The binder, a nanobody, covered a surface of loops, strands and a short helical stretch on a bacterial Rieske domain-containing protein. All structures and effects described here were computational, with each outcome decided by a model's assessment of the interface and not by an assay.

Target sequence: MTEFVKAASVSELQPGSVKEVRINGRTLAICNVAGKCFALDNQCAHRGGPLGQGILDGENIECPWHGWRFDVKTGAVGKSANVKVVTYEVKIEGSDILVAI

Starting nanobody sequence: QVQLQESGGGLVQAGGSLRLSCAASAATLSELNVGWYRQAPGKERAAAAAAYPDGRPRAADSVKGRFTISRDNAKNTVYLQMNSLKPEDTAVYYCAAFDPDSPGNYYWGQGTQVTVSS

Co-folded model of the target and the binder:
């Protein structure tokens, strides 16, 4: 069973930015795309690089190690579904960014 | 081992520009991933710009069109040109480098303060 857990405050995460968040033993990358937030596993599917330390470019998060780009909505590399990272449902309540774990 | 030194920070009026420099010793920056990170008061450190060894610059959406990372391999130095500065850009800026083919901790500089007044 999943439940929504506070991951961050909206004020901590400006549009166009990404943040690492540790929740219940997991590390997630929380992305703010023009006011809409997305959550993915922090571990890049290539070699485990930290997505939350990468560059957010539109709806793609780019791993800082080798530049792999993941769609923040689906977790997939480009249009191919061969490789992807887990994504999590996100909602905003007031100033809180909540993630379904 | 690898040592990075930032410079170029300071106080600047909104709309102004600054150029940050990151010089390295004990490593050749052209062979490394190099990035500029920033930490605003009360926030986590976040990537602002990065340059891969092939020289292709990247900038985070929050600074795209305003910040440009570049390399001068002859001087073993990486720059961050910051234009159209806003009060929201106020932060400590860190240069970081690492070799993705030998994963480990990033090598970090000491940081340089950038303060943008309205």
């Amino acid at each position: 069973m999943t439940e929504f857990v506070k991951a961050a405050s909206v004020s901590e995460l400006q549009p166009g930015s990404v943040k690492e968040v540790r929740i219940n033993g997991r590390t997630l990358a929380i992305c703010n795309v023009a006011g809409k937030c997305f959550a993915l596993d922090n571990q890049c599917a290539h070699r485990g690089g930290p997505l939350g330390q990468g560059i957010l470019d539109g709806e793609n998060i780019e791993c800082p190690w080798h530049g792999w780009r993941f769609d923040v909505k689906t977790g997939a590399v480009g249009k191919s579904a061969n490789v992807k990272v887990v994504t999590y449902e996100v909602k905003i309540e007031g100033s809180d960014i909540l993630v379904a774990i | 081992q690898v040592q990075l030194q930032e410079s170029g920070g300071g106080l600047v009026q909104a709309g102004g520009s600054l150029r940050l420099s990151c010089a390295a010793s004990a490593a050749t920056l052209s062979e490394l991933n190099v990035g500029w990170y920033r930490q605003a008061p009360g926030k986590e450190r976040a990537a602002a710009a990065a340059a891969y060894p092939d020289g292709r610059p990247r900038a985070a959406d929050s600074v795209k069109g305003r910040f440009t990372i570049s390399r001068d391999n002859a001087k073993n130095t990486v720059y961050l040109q910051m234009n159209s500065l806003k009060p929201e850009d106020t932060a400590v800026y860190y240069c970081a480098a690492f070799d993705p083919d030998s994963p480990g901790n990033y090598y970090w500089g000491q940081g340089t303060q950038v303060t943008v007044s309205s």

Residues were numbered sequentially along each chain, not by an antibody scheme. All mutations were in the binder, and each variant was built on and compared with the current lead. This was initially the starting design, which the model could not place reliably on the target, so its residues had no assignable contacts.

The first variant changed Y to S at position 52 and R to I at position 58, both in CDR2, and P to V at position 100 in CDR3. It underperformed in silico. Its placement was also uncertain, leaving no contacts to explain the result.

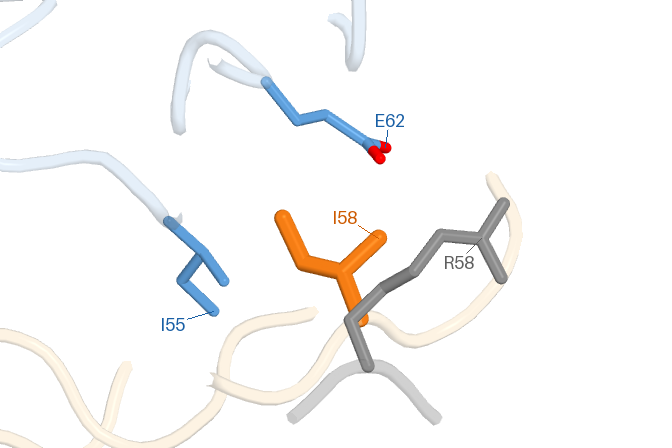
R to I at position 58 near target I55 and E62, with the old side chain gray, the new one orange and target residues blue. These views use one predicted model apiece and draw its polar contacts as dashes; only those that persist from model to model count as bonds in the text.

The next combined N to D at position 33 in CDR1 with F to Y at position 98 and Y to H at position 106 in CDR3. By the model, it was less likely to bind. The added charge and altered rings produced no dependable binding mode.

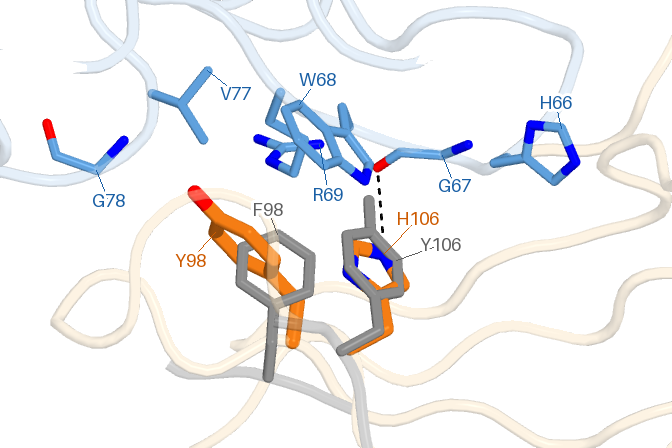
Y to H at position 106 and F to Y at position 98 with target H66, W68 and R69, the old binder overlaid on the new pose.

Two neighboring CDR2 residues were then changed, R to K at position 58 and A to G at position 59. The pair was computed to be unfavorable. It kept the positive charge and probably loosened the backbone, but the interface remained undefined.

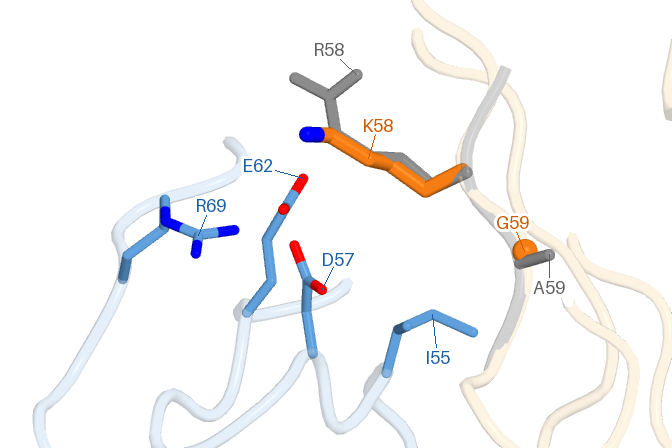
R to K at position 58 and A to G at position 59 with target I55, D57, E62 and R69.

Another variant carried N to L at position 33, A to L at position 59 and D to N at position 101. This more hydrophobic design underperformed the start in silico and did not settle on the target.

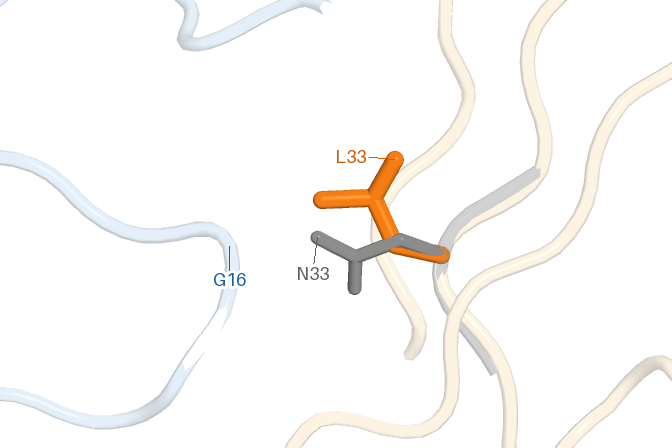
N to L at position 33 with target G16, the old binder overlaid on the new pose.

A to G at position 50 in CDR2 was paired with D to F at position 101 in CDR3. The model judged binding less likely. With no reliable complex, the lost methyl group and the exchange of an acid for a ring could not be interpreted.

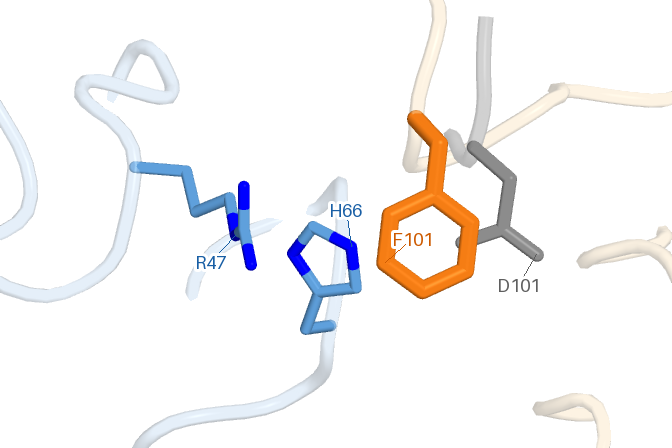
D to F at position 101 with target R47 and H66.

N to W at position 33 and Y to V at position 106 enlarged one side chain and shrank another. These mutations were computed to be unfavorable, and the binder's orientation stayed unresolved.

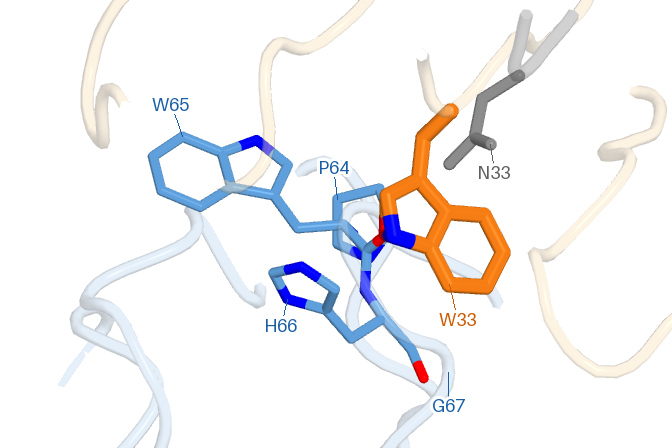
N to W at position 33 with target P64, W65, H66 and G67.

Charges in CDR3 were altered by F to E at position 98 and D to K at position 101. In silico, the variant underperformed the current lead, again without a trustworthy placement.

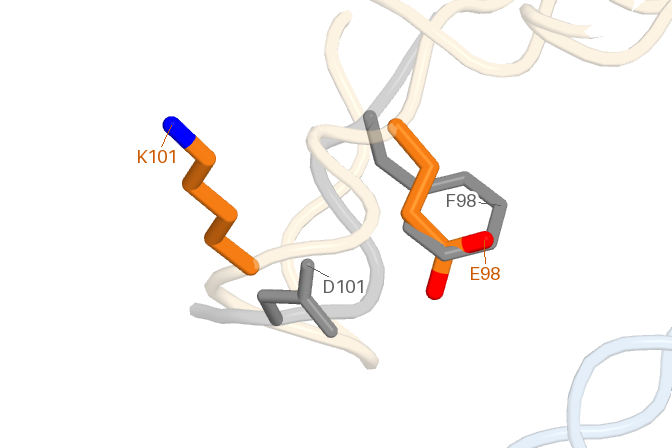
F to E at position 98 and D to K at position 101, the old binder overlaid on the new pose, with no target residue close enough to draw.

The following variant introduced N to Y at position 33, P to H at position 100 and Y to I at position 106. It was less likely to bind, by the model, and offered no stable contacts from which to infer why.

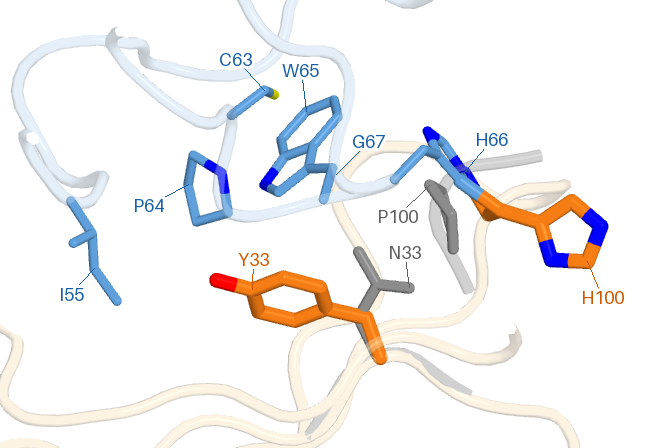
N to Y at position 33 and P to H at position 100 with target I55 and C63 to G67, the old binder overlaid on the new pose.

N to S at position 33 was combined with P to V at position 100 and P to G at position 103. This variant outperformed the start in silico and became the current lead. It had a well-defined interface, in which binder S33 hydrogen-bonded to the backbone of target W65 and lay against that residue. Binder V100 packed against target W65 and H66, while G103 made no lasting contact. A small hydroxyl side chain probably suited the close approach to the target backbone, and removing the prolines may have let CDR3 fit around the rings. Valine at position 100 had also appeared in the first variant, so it did not guarantee a gain.

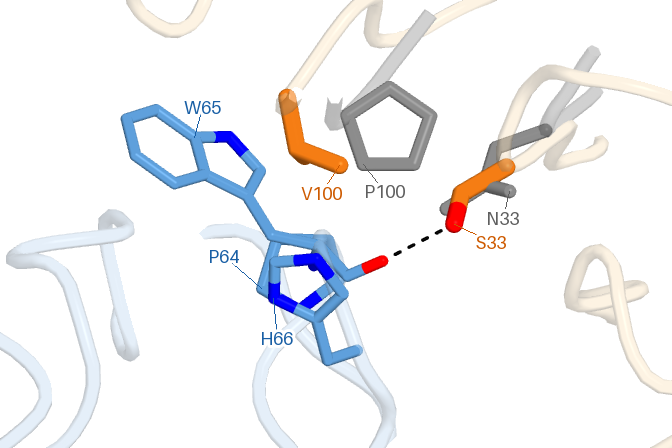
N to S at position 33 and P to V at position 100 with target P64, W65 and H66.

The next mutations were S to G at position 33, R to K at position 58 and V to N at position 100. Besides the contacts of S33 and V100 just described, the current lead had binder R58 in salt bridges with target D57 and E62, though close to the like-charged R69. The combination was computed to be strongly unfavorable, and the defined binding mode disappeared. Glycine lacked the hydroxyl, asparagine made a hydrophobic contact polar, and lysine may have spanned the acids less well. Any of these could have contributed.

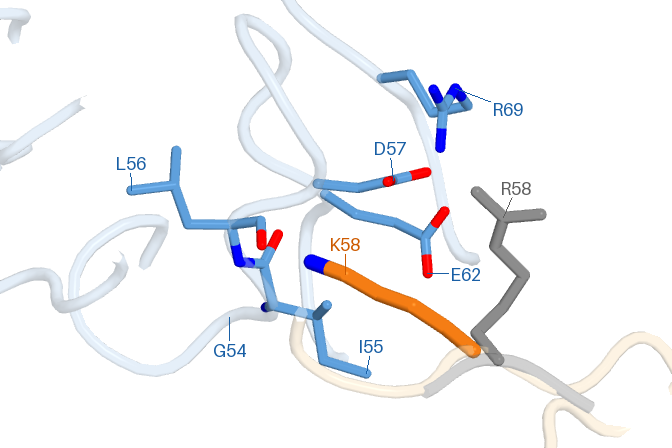
R to K at position 58 with target D57, E62 and R69, the variant overlaid on the earlier design's pose.

E to D at position 31 in CDR1 and N to P at position 105 in CDR3 replaced residues that had no persistent target contact. The variant underperformed in silico and could no longer be placed reliably. Direct contacts did not explain this, although proline may have constrained CDR3 in an unsuitable shape.

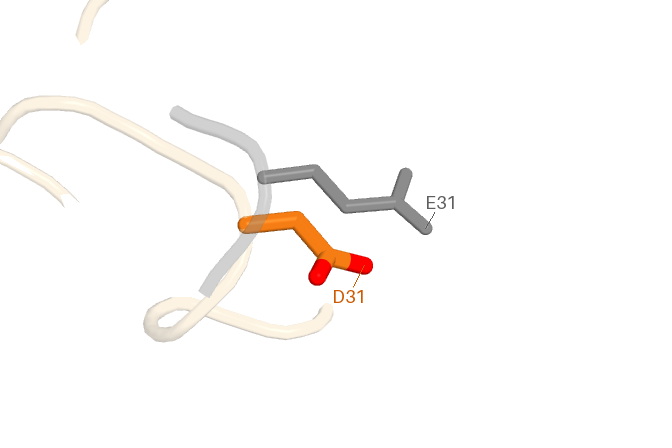
E to D at position 31, with no target residue close enough to draw.

A to Q at position 50 and G to L at position 104 replaced small residues that only grazed target I55 and W65, respectively. By the model, this variant was more likely to bind, and it was carried forward. Binder Q50 packed against target P64 and hydrogen-bonded to its backbone, whereas L104 had no steady partner. Binder S33 and Y52 also gained hydrogen bonds to the backbone of target P64 and C63, respectively. The longer polar side chain at position 50 plausibly helped seat the binder on this segment, although its effect was not isolated.

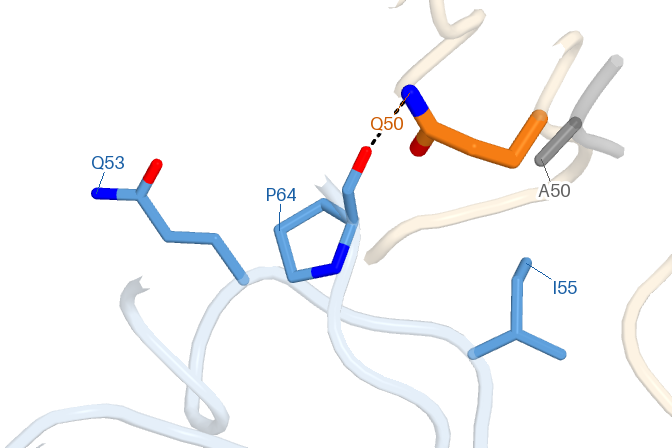
A to Q at position 50 with target Q53, I55 and P64.

L to G at position 104 then restored the original residue, alongside Y to T at position 106. The leucine had been free of steady contacts, while the tyrosine had rested on target P50 and W65. The pair was computed to be favorable and gave a new lead. G104 brushed target W65, and T106 brushed target Q53. In the binder framework, E44 gained packing against target E12 and A60 lost contact with target I55. The contacts did not clearly explain the gain, but smaller side chains may have allowed the binder to shift slightly.

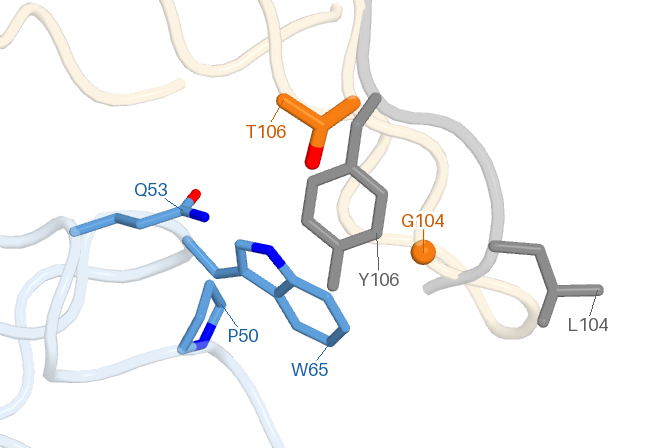
Y to T at position 106 and L to G at position 104 with target P50, Q53 and W65.

R to Y at position 58 and F to D at position 98 altered both the arginine bridging target D57 and E62 and a phenylalanine packed against target Q53, P64 and W65. The variant underperformed by a wide margin in silico and had no dependable placement. Likely causes were the loss of charge pairing and the introduction of an acid beside nonpolar proline and tryptophan rings.

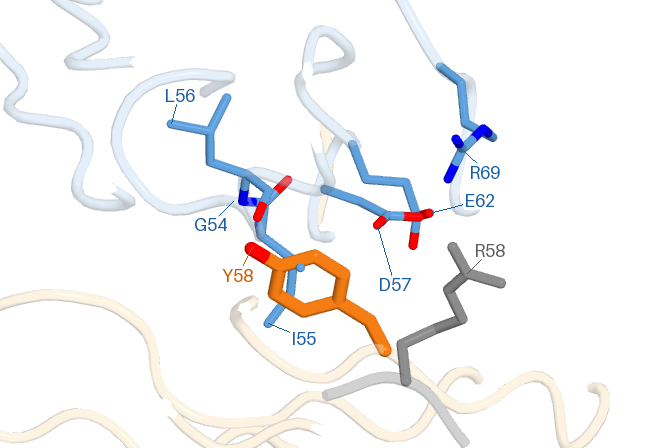
R to Y at position 58 with target D57, E62 and R69, the variant overlaid on the earlier design's pose.

Another variant joined P to L at position 57, F to H at position 98 and S to Y at position 102. Of the old residues, only F98 had steady contacts, with target Q53, P64 and W65. The model found binding more likely, and all three mutations were retained. H98 kept that packing and added a hydrogen bond to Q53. Binder Y102 lay against target R47 and hydrogen-bonded to the backbone of target H46, while L57 stayed out of contact. Binder T106 now packed on and hydrogen-bonded to Q53, and binder D99 gained a backbone hydrogen bond to W65, although binder K64 lost a salt bridge with target D57. Rings bearing polar groups probably suited this mixed surface because they could both pack and form hydrogen bonds.

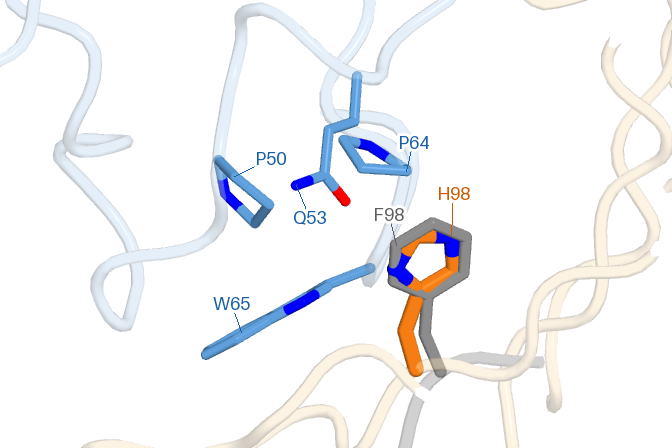
F to H at position 98 with target P50, Q53, P64 and W65.

D to Y at position 99 and T to L at position 106 replaced the residues that had just formed hydrogen bonds with target W65 and Q53. These mutations were computed to be unfavorable. Y99 had no steady contact, and L106 only skimmed Q53. Leucine lacked the hydroxyl to partner that glutamine, and the loss of a backbone bond at position 99 suggested that the loop had moved.

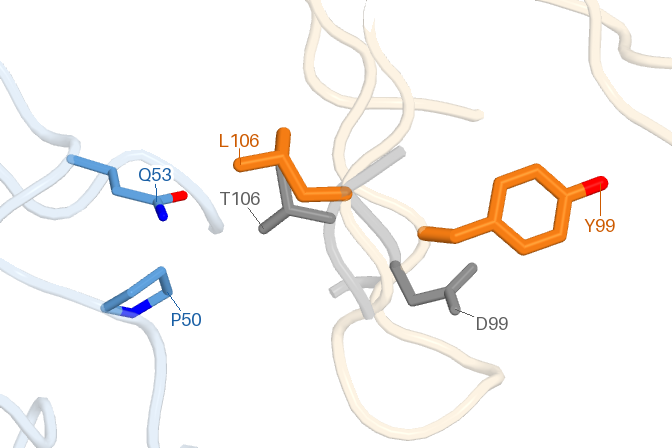
T to L at position 106 and D to Y at position 99 with target P50 and Q53.

R to N at position 56, R to W at position 58 and D to T at position 101 removed charged side chains. Binder R56 had hydrogen-bonded to the backbone of target H66, R58 had paired with target D57 and E62, and D101 had formed a salt bridge with target R47. By the model, the variant was far less likely to bind. N56 lost contact, W58 packed against target I55, and T101 barely reached target R47 and W65. Binder Q50 regained a hydrogen bond to the target P64 backbone, but framework residues Y37, K43 and E44 lost contacts with target Q53, S11 and E12, respectively. The new packing apparently could not make up for the missing polar interactions.

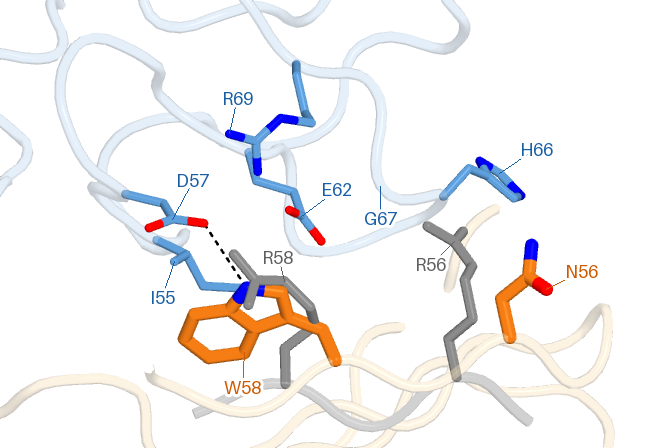
R to W at position 58 and R to N at position 56 with target I55, D57, E62 and H66.

D to L at position 101 and Y to S at position 102 replaced the acid paired with target R47 and the tyrosine contacting target H46 and R47. The variant underperformed the current lead in silico. Neither new residue held a target contact, and the D99 backbone bond to target W65 and the T106 packing on target Q53 were also lost. The tip of CDR3 may therefore have helped to position the rest of the loop.

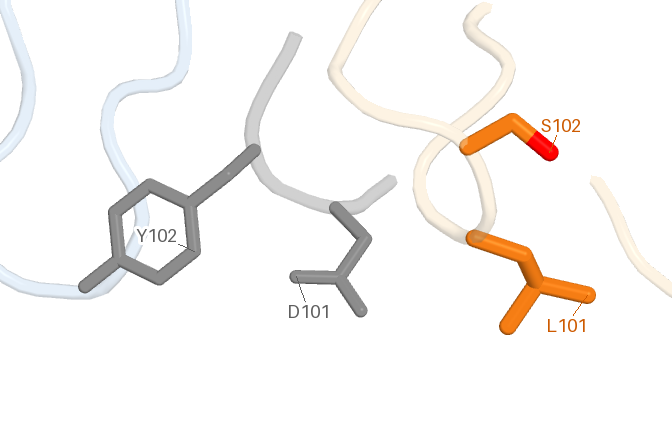
Y to S at position 102 and D to L at position 101, the old binder overlaid on the new pose, with no target residue close enough to draw.

The best design overall was the lead that introduced L57, H98 and Y102, and it also carried S33, Q50, V100, G103 and T106. It far outperformed the start in silico, and its interface was predicted with confidence.

Final nanobody sequence: QVQLQESGGGLVQAGGSLRLSCAASAATLSELSVGWYRQAPGKERAAAAQAYPDGRLRAADSVKGRFTISRDNAKNTVYLQMNSLKPEDTAVYYCAAHDVDYGGNTYWGQGTQVTVSS

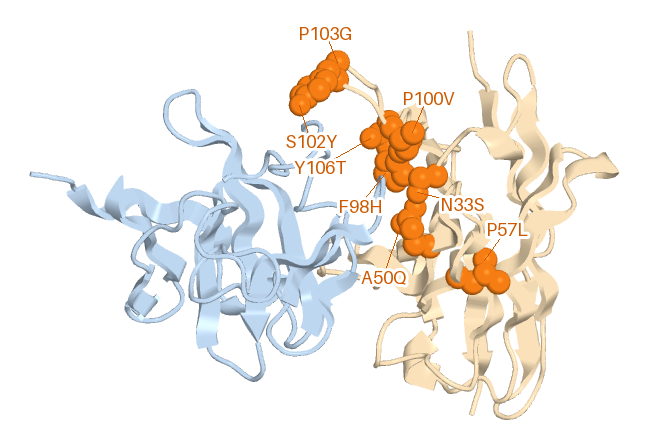
The whole final complex, with the target pale blue, the binder pale orange and side chains that differ from the start as orange spheres.

The predictions favored a binder centered on target P64, W65 and H66, pairing ring packing with hydrogen bonds to the target backbone. On the binder, this meant a small hydroxyl residue at position 33, glutamine at 50, tyrosine at 52, a compact hydrophobic residue at 100, and R56 and D99 as further hydrogen-bonding partners. Target Q53 was best matched by a polar ring at 98 and threonine at 106, supported by framework Y37, while framework K43 and E44 extended the interface to target S11, E12, Q14 and K19. Complementary charges flanked the center, with binder R58 facing target D57 and E62, and binder D101, beside Y102, facing target R47.

The predictions argued against replacing R58, even with lysine, removing the acid at 101, placing an acid at 98 or a bulky residue at 33, and introducing proline at 105. Because every variant combined mutations, these preferences remained inferences about individual positions.